The binder covers a mostly helical face of the target, where apolar patches sit among polar and positively charged side chains. The target is the DUF7226 domain-containing protein, and the chain shown may be only one domain of it.

Target sequence: MDTSDFLQADDIYKVILVPSAVDKGFKTDDEIEKFIGVDSAGRQGRYYRLAAEKFGLVFNENNLSTLTVEGQNFVALEDNSSKINFIANIMHRTELFSQAIKYLGGANPKPSLTDLKDWFVQRYPGSENTAERRFSTFEKYLRATRFI

The binder is a minibinder of 93 residues.

Starting binder sequence: MLFERIGERRWARRVRIGDREFRVEVEAAEGSDDEEAAAFLARNLEEMGRDERYRELARSEDAAARLRDSLRARLAAFGFPVESYRIRIERLR

Folding the sequences together gives this model.
Amino acid sequence: MDTSDFLQADDIYKVILVPSAVDKGFKTDDEIEKFIGVDSAGRQGRYYRLAAEKFGLVFNENNLSTLTVEGQNFVALEDNSSKINFIANIMHRTELFSQAIKYLGGANPKPSLTDLKDWFVQRYPGSENTAERRFSTFEKYLRATRFI
Amino acid sequence: MLFERIGERRWARRVRIGDREFRVEVEAAEGSDDEEAAAFLARNLEEMGRDERYRELARSEDAAARLRDSLRARLAAFGFPVESYRIRIERLR
Repeated sequence: MDTSDFLQADDIYKVILVPSAVDKGFKTDDEIEKFIGVDSAGRQGRYYRLAAEKFGLVFNENNLSTLTVEGQNFVALEDNSSKINFIANIMHRTELFSQAIKYLGGANPKPSLTDLKDWFVQRYPGSENTAERRFSTFEKYLRATRFI
Repeated sequence: MLFERIGERRWARRVRIGDREFRVEVEAAEGSDDEEAAAFLARNLEEMGRDERYRELARSEDAAARLRDSLRARLAAFGFPVESYRIRIERLR
């Protein structure tokens, strides 16, 4: 895995808005950023689009995002709870998250948060300082989807 | 609600869908991702129990078979090797 497998979009509840933005015609990273309400000079929109793209909900080429077939099914879901559960199902087949879910489910005794952080830092290809920030994001995803 | 372990690679739980109650049992083949699949199935059963579309399905005479087919379709859709998991569903009431 390389650093692109480690998400930087901290708020999964904003990630789930990305496919809706694209569906409504907000297709560049700047347009997505404005739609989902994250305030930064084009950098946060990119992070949130990358997260949605990692989950296979959008496809981006030359800063123009389109919905995938799964993205179309995703936007048709009626509420945030259903959308979060859809992402949780996708996480079982997303390499980093699938490995974490297997680790959490297979270890005896159950891993502590410290164990999970150590597990994560071992897999992060960059500095430990950056790994700790990425782990904070990673933990938020696992908590929102109730894997922890 | 999580599955309860009832054997080496066997789990079971109850689920209410509409006004019907079912017992779902899952047995995983040796070497499969049994705890991950159980977690996946537990989440998806909970979702089905809250989904109005499954209320009508639960009233049919073949509800257990149709629920099993739905779970197998979800396993396949999300990358689980469906043949590694044996799912049995029994209507309780």

On the target, Phe86, Ala88 and Ile90 offer apolar surface, Asn85 and Asn89 offer hydrogen-bonding groups, and His92, Arg93, Lys102 and the backbone of Thr145 lie around them. The binder meets this face mainly with its first helix. There Glu36 hydrogen-bonds to His92 and packs against His92, Ile101 and Lys102, while Glu35 rests on Gly105. Phe40 lies on Asn89 and His92, Asn44 hydrogen-bonds to Asn89, and Arg43 hydrogen-bonds to Asn85 and to the backbone of Thr145 while packing on Asn85 and Ala88. In the loop before this helix, Asp33 forms a salt bridge with Lys102. From the third helix, Phe78 packs on Phe86, Asn89 and Ile90, and the backbone of Ala77 hydrogen-bonds to Arg93. Phe80, in the loop that follows, touches His92.

Structures and binding changes alike are computed, by a model that judges predicted interfaces, and nothing here has been measured. Whether any of these designs truly binds is unknown. Each step below alters the incumbent, the best design so far by prediction.

The first step is a substitution in the binder's third helix, Ala77 to Gly, and it is predicted to make the design bind the target worse. The incumbent stays. Alanine's contact here is a hydrogen bond from its backbone to the target's Arg93, which glycine could in principle also make. The model finds no reliable placement for the variant, so its own contacts cannot be read. One possible reason is that glycine, lacking a side chain, loosens the helix.

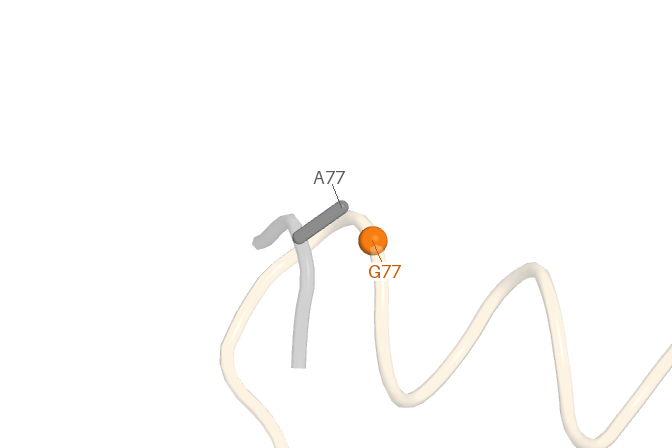
Ala77 to Gly on the binder, with the old side chain in gray and the new in orange; target residues are blue in these close-ups, but none lies near enough to be drawn here. Throughout, dashed lines are the polar contacts of just the one model drawn; a bond that most other predictions lack is treated as absent in the text.

The next step is Phe78 to Asn, which leaves the design a far weaker binder by prediction, so the incumbent is kept. Phe78 packs on the target's Phe86, Asn89 and Ile90. What asparagine touches instead is unclear, since its modelled position is not dependable. Asparagine is smaller and polar, and probably a poor replacement for an aromatic ring against Phe86 and Ile90.

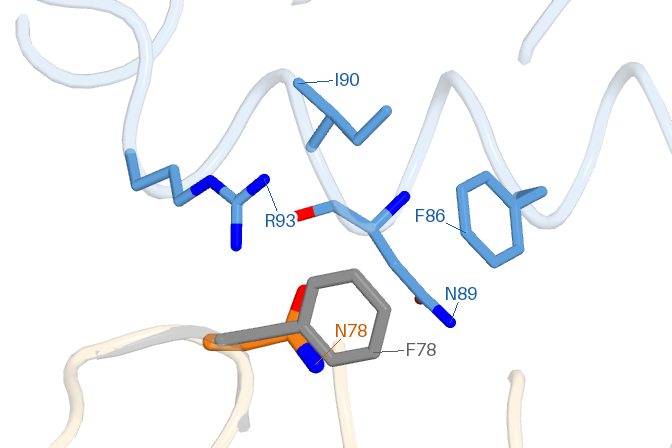
Phe78 to Asn, laid onto the earlier design's pose, with the target's Phe86, Asn89, Ile90 and Arg93.

Bearing the Glu36 to His and Arg43 to Lys substitutions together, the binder is predicted to bind the target far less strongly, and neither is carried forward. Glu36 gives up its hydrogen bond to His92, and Arg43 is the residue that bonds to both Asn85 and the backbone of Thr145. The new contacts cannot be trusted. Lysine keeps the positive charge but has a single amine in place of arginine's broader group, which may serve those partners less well. The pair does not show which change matters more.

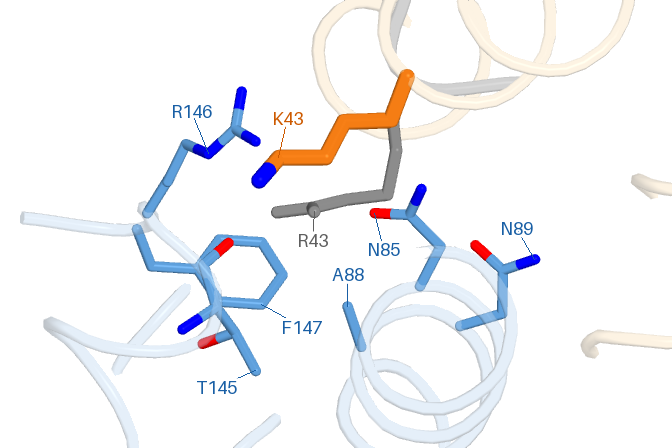
Arg43 to Lys, laid onto the earlier design's pose, with the target's Asn85, Ala88, Asn89, Thr145, Arg146 and Phe147.

Phe40 to His and Glu47 to Thr, when placed in the incumbent, are expected to shift binding to the target strongly and unfavorably. The incumbent stands. Phe40 packs on Asn89 and His92, whereas Glu47, further along the same helix, only grazes Ser82 and Asn85. No firm pose emerges for the double variant. Histidine is a smaller, more polar ring than phenylalanine, which may weaken the packing, but the threonine change could also contribute.

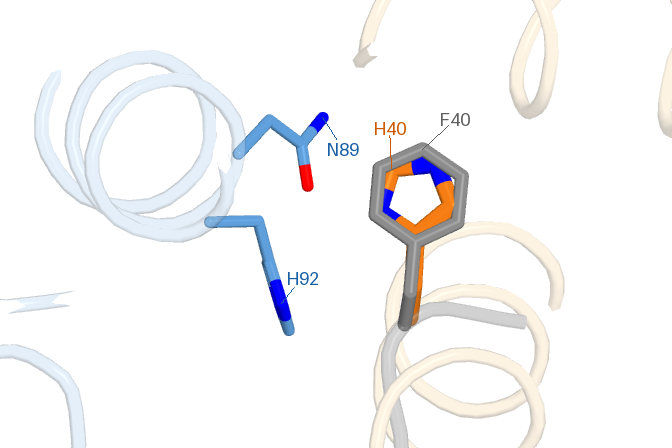
Phe40 to His, laid onto the earlier design's pose, with the target's Asn89 and His92.

In the fifth step, Phe78 to Leu is predicted to make the design bind the target far worse, and phenylalanine is retained. The contacts at stake are again those with Phe86, Asn89 and Ile90, and the model cannot say with confidence which of them leucine would keep. Leucine is apolar too, so greasiness alone seems not to be enough here. The likely loss is the aromatic ring.

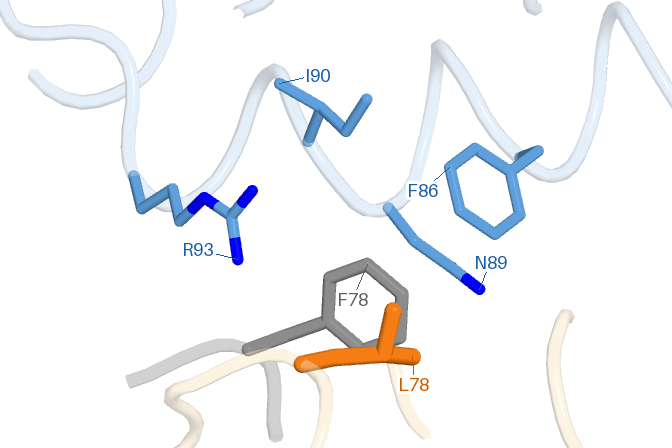
Phe78 to Leu, laid onto the earlier design's pose, with the target's Phe86, Asn89, Ile90 and Arg93.

Glu36 to Leu comes next, and it leaves the design a stronger binder by prediction, so it enters the incumbent. The hydrogen bond from Glu36 to His92 disappears, yet leucine still packs on His92, Ile101 and Lys102 and adds Ser98. Nearby, Glu47 now packs on Asn85, while Glu35 loses Gly105 and Arg43 loses its packing on Asn85. An apolar side chain probably suits this packed spot better than a charged one, even at the price of a hydrogen bond.

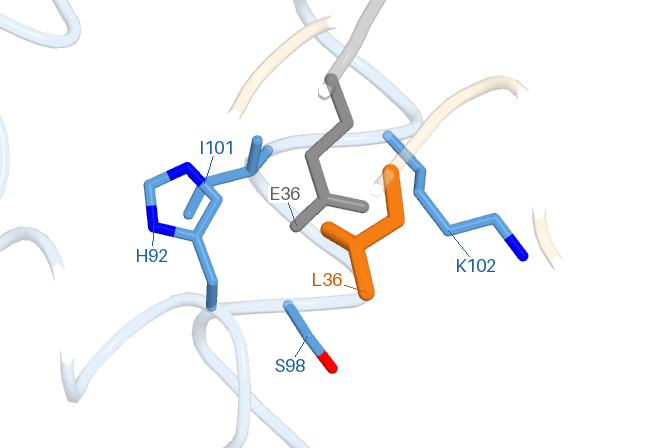
Glu36 to Leu, with the target's His92, Ser98, Ile101 and Lys102.

Bearing the Phe40 to Val substitution, the binder is predicted to bind the target far less strongly, and the incumbent keeps its phenylalanine. Phe40 lies against Asn89 and His92. Valine's contacts are unresolved, because its predicted pose is unreliable. It is much smaller and has no ring, so it probably fills less of the space between these two target residues.

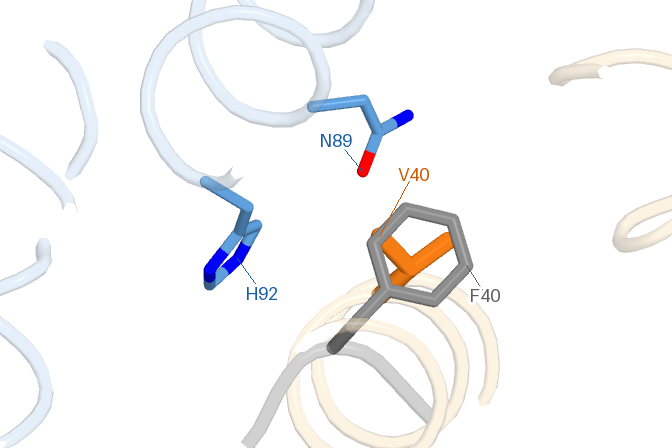
Phe40 to Val, with the target's Asn89 and His92.

Leu2 to Asn and Phe78 to Leu, when placed together in the incumbent, are predicted to shift binding strongly and unfavorably. Neither is kept. Leu2, in a loop, has no steady contact with the target, whereas Phe78 packs on Phe86, Asn89 and Ile90. The variant's own interface is too uncertain to describe. Phe78 to Leu was costly alone in an earlier incumbent and may account for the result, but the effect of Leu2 to Asn remains unknown.

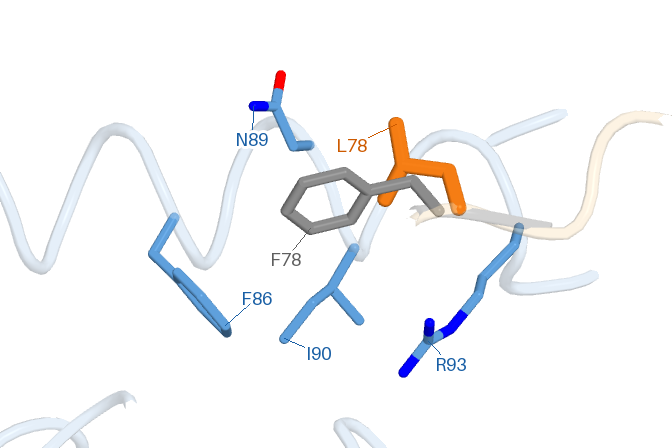
Phe78 to Leu, laid onto the earlier design's pose, with the target's Phe86, Asn89, Ile90 and Arg93.

The ninth step joins Glu47 to Gln with Phe78 to Leu, and the pair is predicted to make the design bind the target far worse. The incumbent is unchanged. Glu47 packs on Asn85 at this stage, and Phe78 holds its usual three partners, but where the replacements would sit is not settled. Glutamine resembles glutamate in size and lacks its charge. Since the leucine change was damaging by itself earlier, this pair reveals little about position 47.

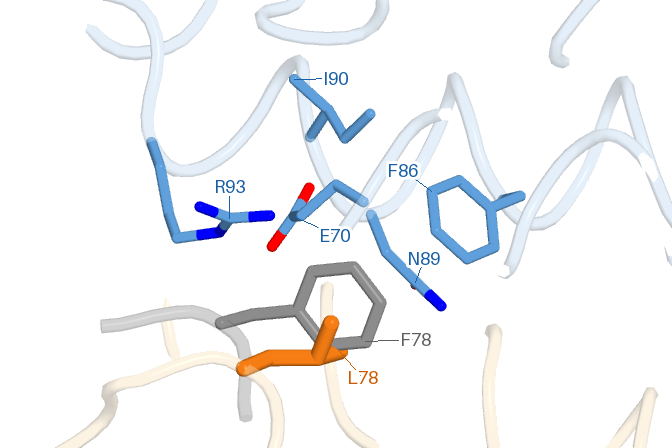
Phe78 to Leu, with the target's Glu70, Phe86, Asn89, Ile90 and Arg93.

Phe78 to Lys follows, and it leaves the design a far weaker binder by prediction; the substitution is dropped. Phenylalanine's packing on Phe86, Asn89 and Ile90 is what the change puts at risk, and no dependable contacts can be assigned to the lysine. Lysine is long enough to reach the surface, but a positive charge is probably unwelcome beside Phe86 and Ile90.

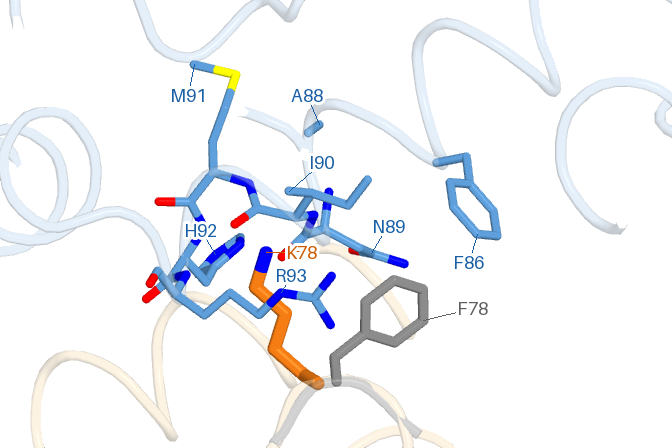
Phe78 to Lys, laid onto the earlier design's pose, with the target's Phe86, Ala88, Asn89, Ile90, Met91, His92 and Arg93.

Bearing both Leu36 to Pro and Phe40 to Tyr, the binder is expected to bind the target far less strongly, and the incumbent retains Leu36 and Phe40. Leu36 packs on His92, Ser98, Ile101 and Lys102, and Phe40 on Asn89 and His92. The model offers no secure view of the new interface. Proline tends to disrupt helices, which may be the larger problem, but tyrosine's share cannot be separated from it.

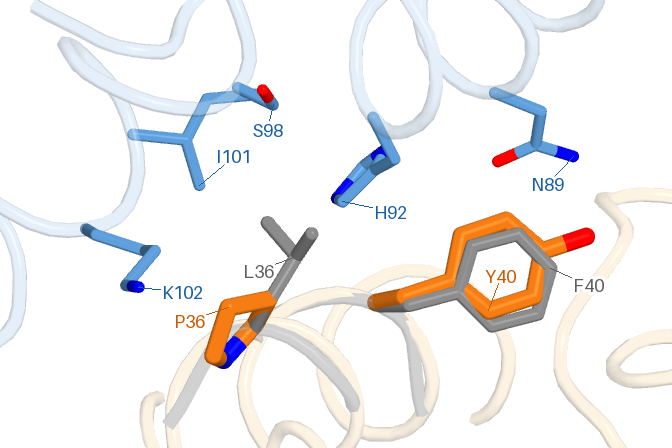
Leu36 to Pro and Phe40 to Tyr, laid onto the earlier design's pose, with the target's Asn89, His92, Ser98, Ile101 and Lys102.

Phe78 to Ile, when placed in the incumbent, is predicted to shift binding to the target strongly and unfavorably, so Phe78 remains. It is the ring's packing on Phe86, Asn89 and Ile90 that is replaced, and isoleucine's own contacts stay undetermined. Like leucine, isoleucine is apolar without being aromatic, which again suggests that the ring itself matters.

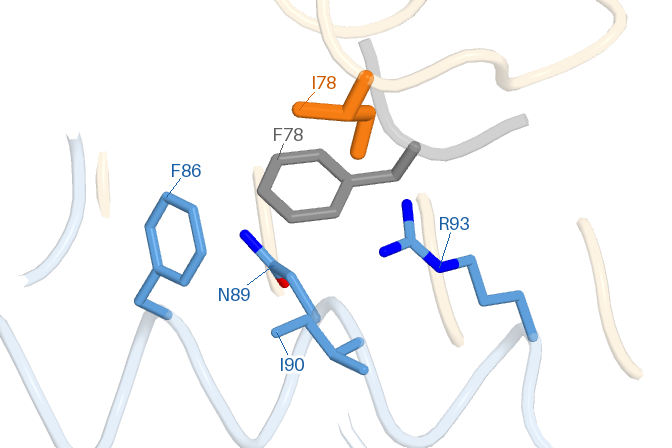
Phe78 to Ile, laid onto the earlier design's pose, with the target's Phe86, Asn89, Ile90 and Arg93.

Phe78 to Tyr and Phe80 to Leu form the thirteenth step, and together they are predicted to make the design bind the target far worse. Both phenylalanines stay in the incumbent. Phe78 packs on Phe86, Asn89 and Ile90, and Phe80 on His92; the contacts of their replacements are not clear. Tyrosine keeps a ring but adds a polar hydroxyl, while leucine removes a ring beside His92. Either change could be responsible, and neither has been tried alone.

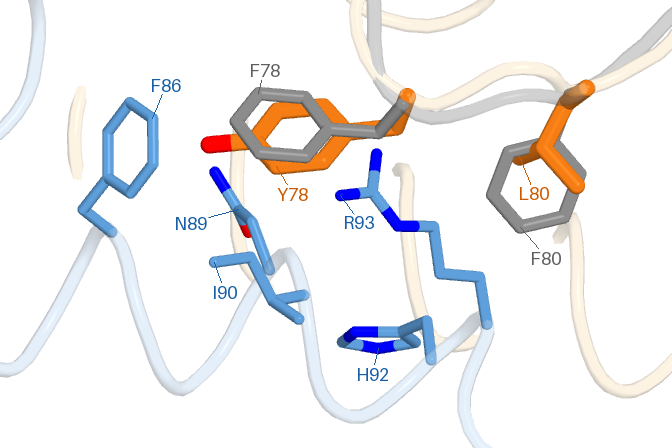
Phe78 to Tyr and Phe80 to Leu, laid onto the earlier design's pose, with the target's Phe86, Asn89, Ile90, His92 and Arg93.

Asp33 to Trp with Phe78 to Asp leaves the design a far weaker binder by prediction, and the incumbent goes forward without them. The first removes the acid that forms a salt bridge with Lys102; the second puts an acid where a ring packs on Phe86, Asn89 and Ile90. No new contact can be stated with assurance. Losing one charge pair and placing another charge against apolar surface are both plausible causes, and they are not separated here.

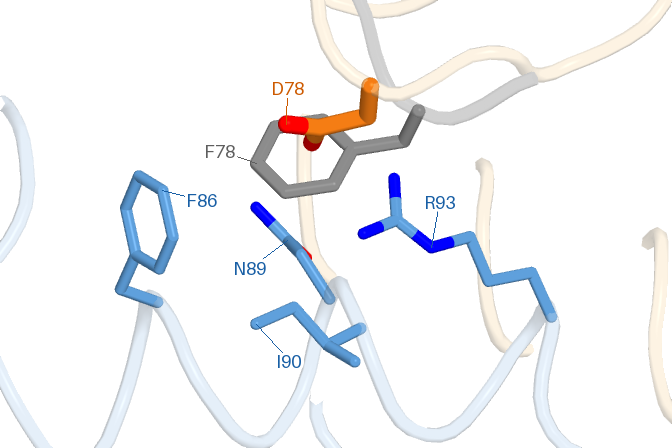
Phe78 to Asp, laid onto the earlier design's pose, with the target's Phe86, Asn89, Ile90 and Arg93.

Bearing the Ala77 to Ile and Phe78 to Ala substitutions, the binder is predicted to bind the target far less strongly, and both are set aside. Ala77 makes only marginal contact with Glu70 and Arg93, while its neighbor Phe78 packs on Phe86, Asn89 and Ile90. How the altered pair would meet the target is left open. Alanine is far smaller than phenylalanine and probably leaves that surface poorly covered, though the bulkier isoleucine may also interfere.

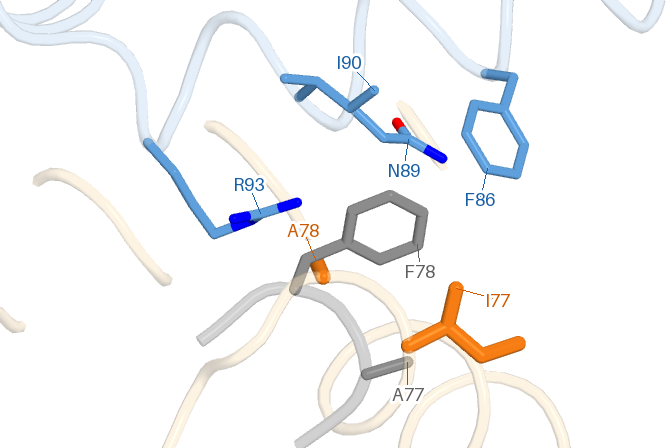
Ala77 to Ile and Phe78 to Ala, with the target's Phe86, Asn89, Ile90 and Arg93.

Leu2 to Ser and Arg13 to Ala, when placed in the incumbent, are predicted to shift binding to the target favorably, and both are carried forward. Neither position has a steady contact with the target before or after the change. The one recorded difference lies elsewhere, where Leu36 no longer packs on Ile101. These contacts do not explain the gain, and the pair leaves the separate contributions unknown.

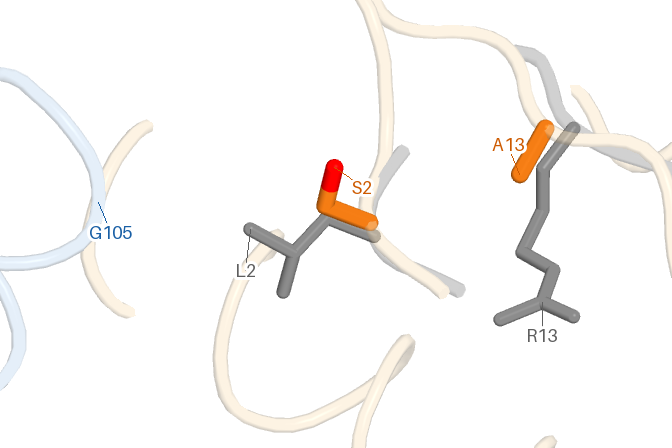
Leu2 to Ser and Arg13 to Ala, with the target's Gly105.

The seventeenth step combines Ser2 to Leu, which restores the starting residue, with Arg74 to Leu in the third helix. The pair is predicted to make the design bind the target better, and both changes are adopted. Residue 2 still has no steady contact with the target, and Leu74 only skims Asn89, which Arg74 did not reach. Glu47 loses its packing on Asn85. So slight a new touch hardly accounts for the gain, and its source stays open.

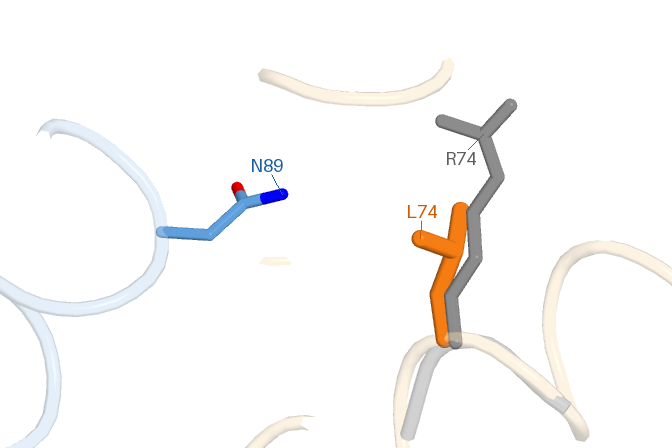
Arg74 to Leu, with the target's Asn89.

This last incumbent is the best design of the series, and it is predicted to bind far better than the starting one. It differs from the start by Arg13 to Ala, Glu36 to Leu and Arg74 to Leu.

Final binder sequence: MLFERIGERRWAARVRIGDREFRVEVEAAEGSDDELAAAFLARNLEEMGRDERYRELARSEDAAARLRDSLRALLAAFGFPVESYRIRIERLR

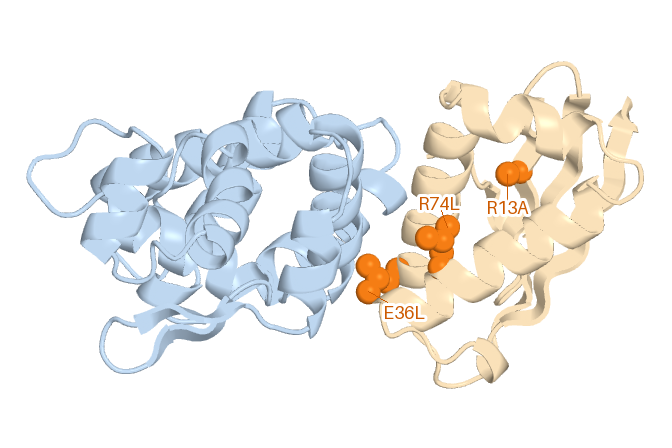
The whole final complex, with the target in pale blue, the binder in pale orange, and the side chains that differ from the start as orange spheres.

What this target wants, as far as the predictions show, is an aromatic anchor at binder position 78, set against the target's Phe86, Asn89 and Ile90. Asparagine, leucine, isoleucine and lysine each cost a great deal there on their own. Tyrosine, aspartate and alanine were tried only alongside other changes, so their individual effects are less certain. Position 40 also favors phenylalanine, against Asn89 and His92: valine alone is much worse, while histidine and tyrosine remain unresolved because each came with a partner.

At position 36 the predictions favor leucine over glutamate, and in the final model it packs on His92, Ser98 and Lys102. Proline is a poor prospect inside that helix, though it was tested only with a second change. Arg43 is worth keeping for its hydrogen bonds to Asn85 and the backbone of Thr145; its replacement by lysine was tested only in a pair. Asn44, which hydrogen-bonds to Asn89, was never varied.

Charge should match the target's basic residues. Asp33 pairs with Lys102, and in the final model Glu47 forms a salt bridge with Arg146, so acids are sensible at both places, although no single substitution proves it. Arg43 and Arg50 lie close to Arg146 with like charge, which argues against adding more positive charge there. Phe80, on His92, is a reasonable residue to retain, and Ala77 is predicted to be better than glycine.

Finally, positions 2, 13 and 74 show that predicted gains can come from residues with little or no contact with the target. Because those changes arrived in pairs, they are better treated as leads to test one at a time than as rules.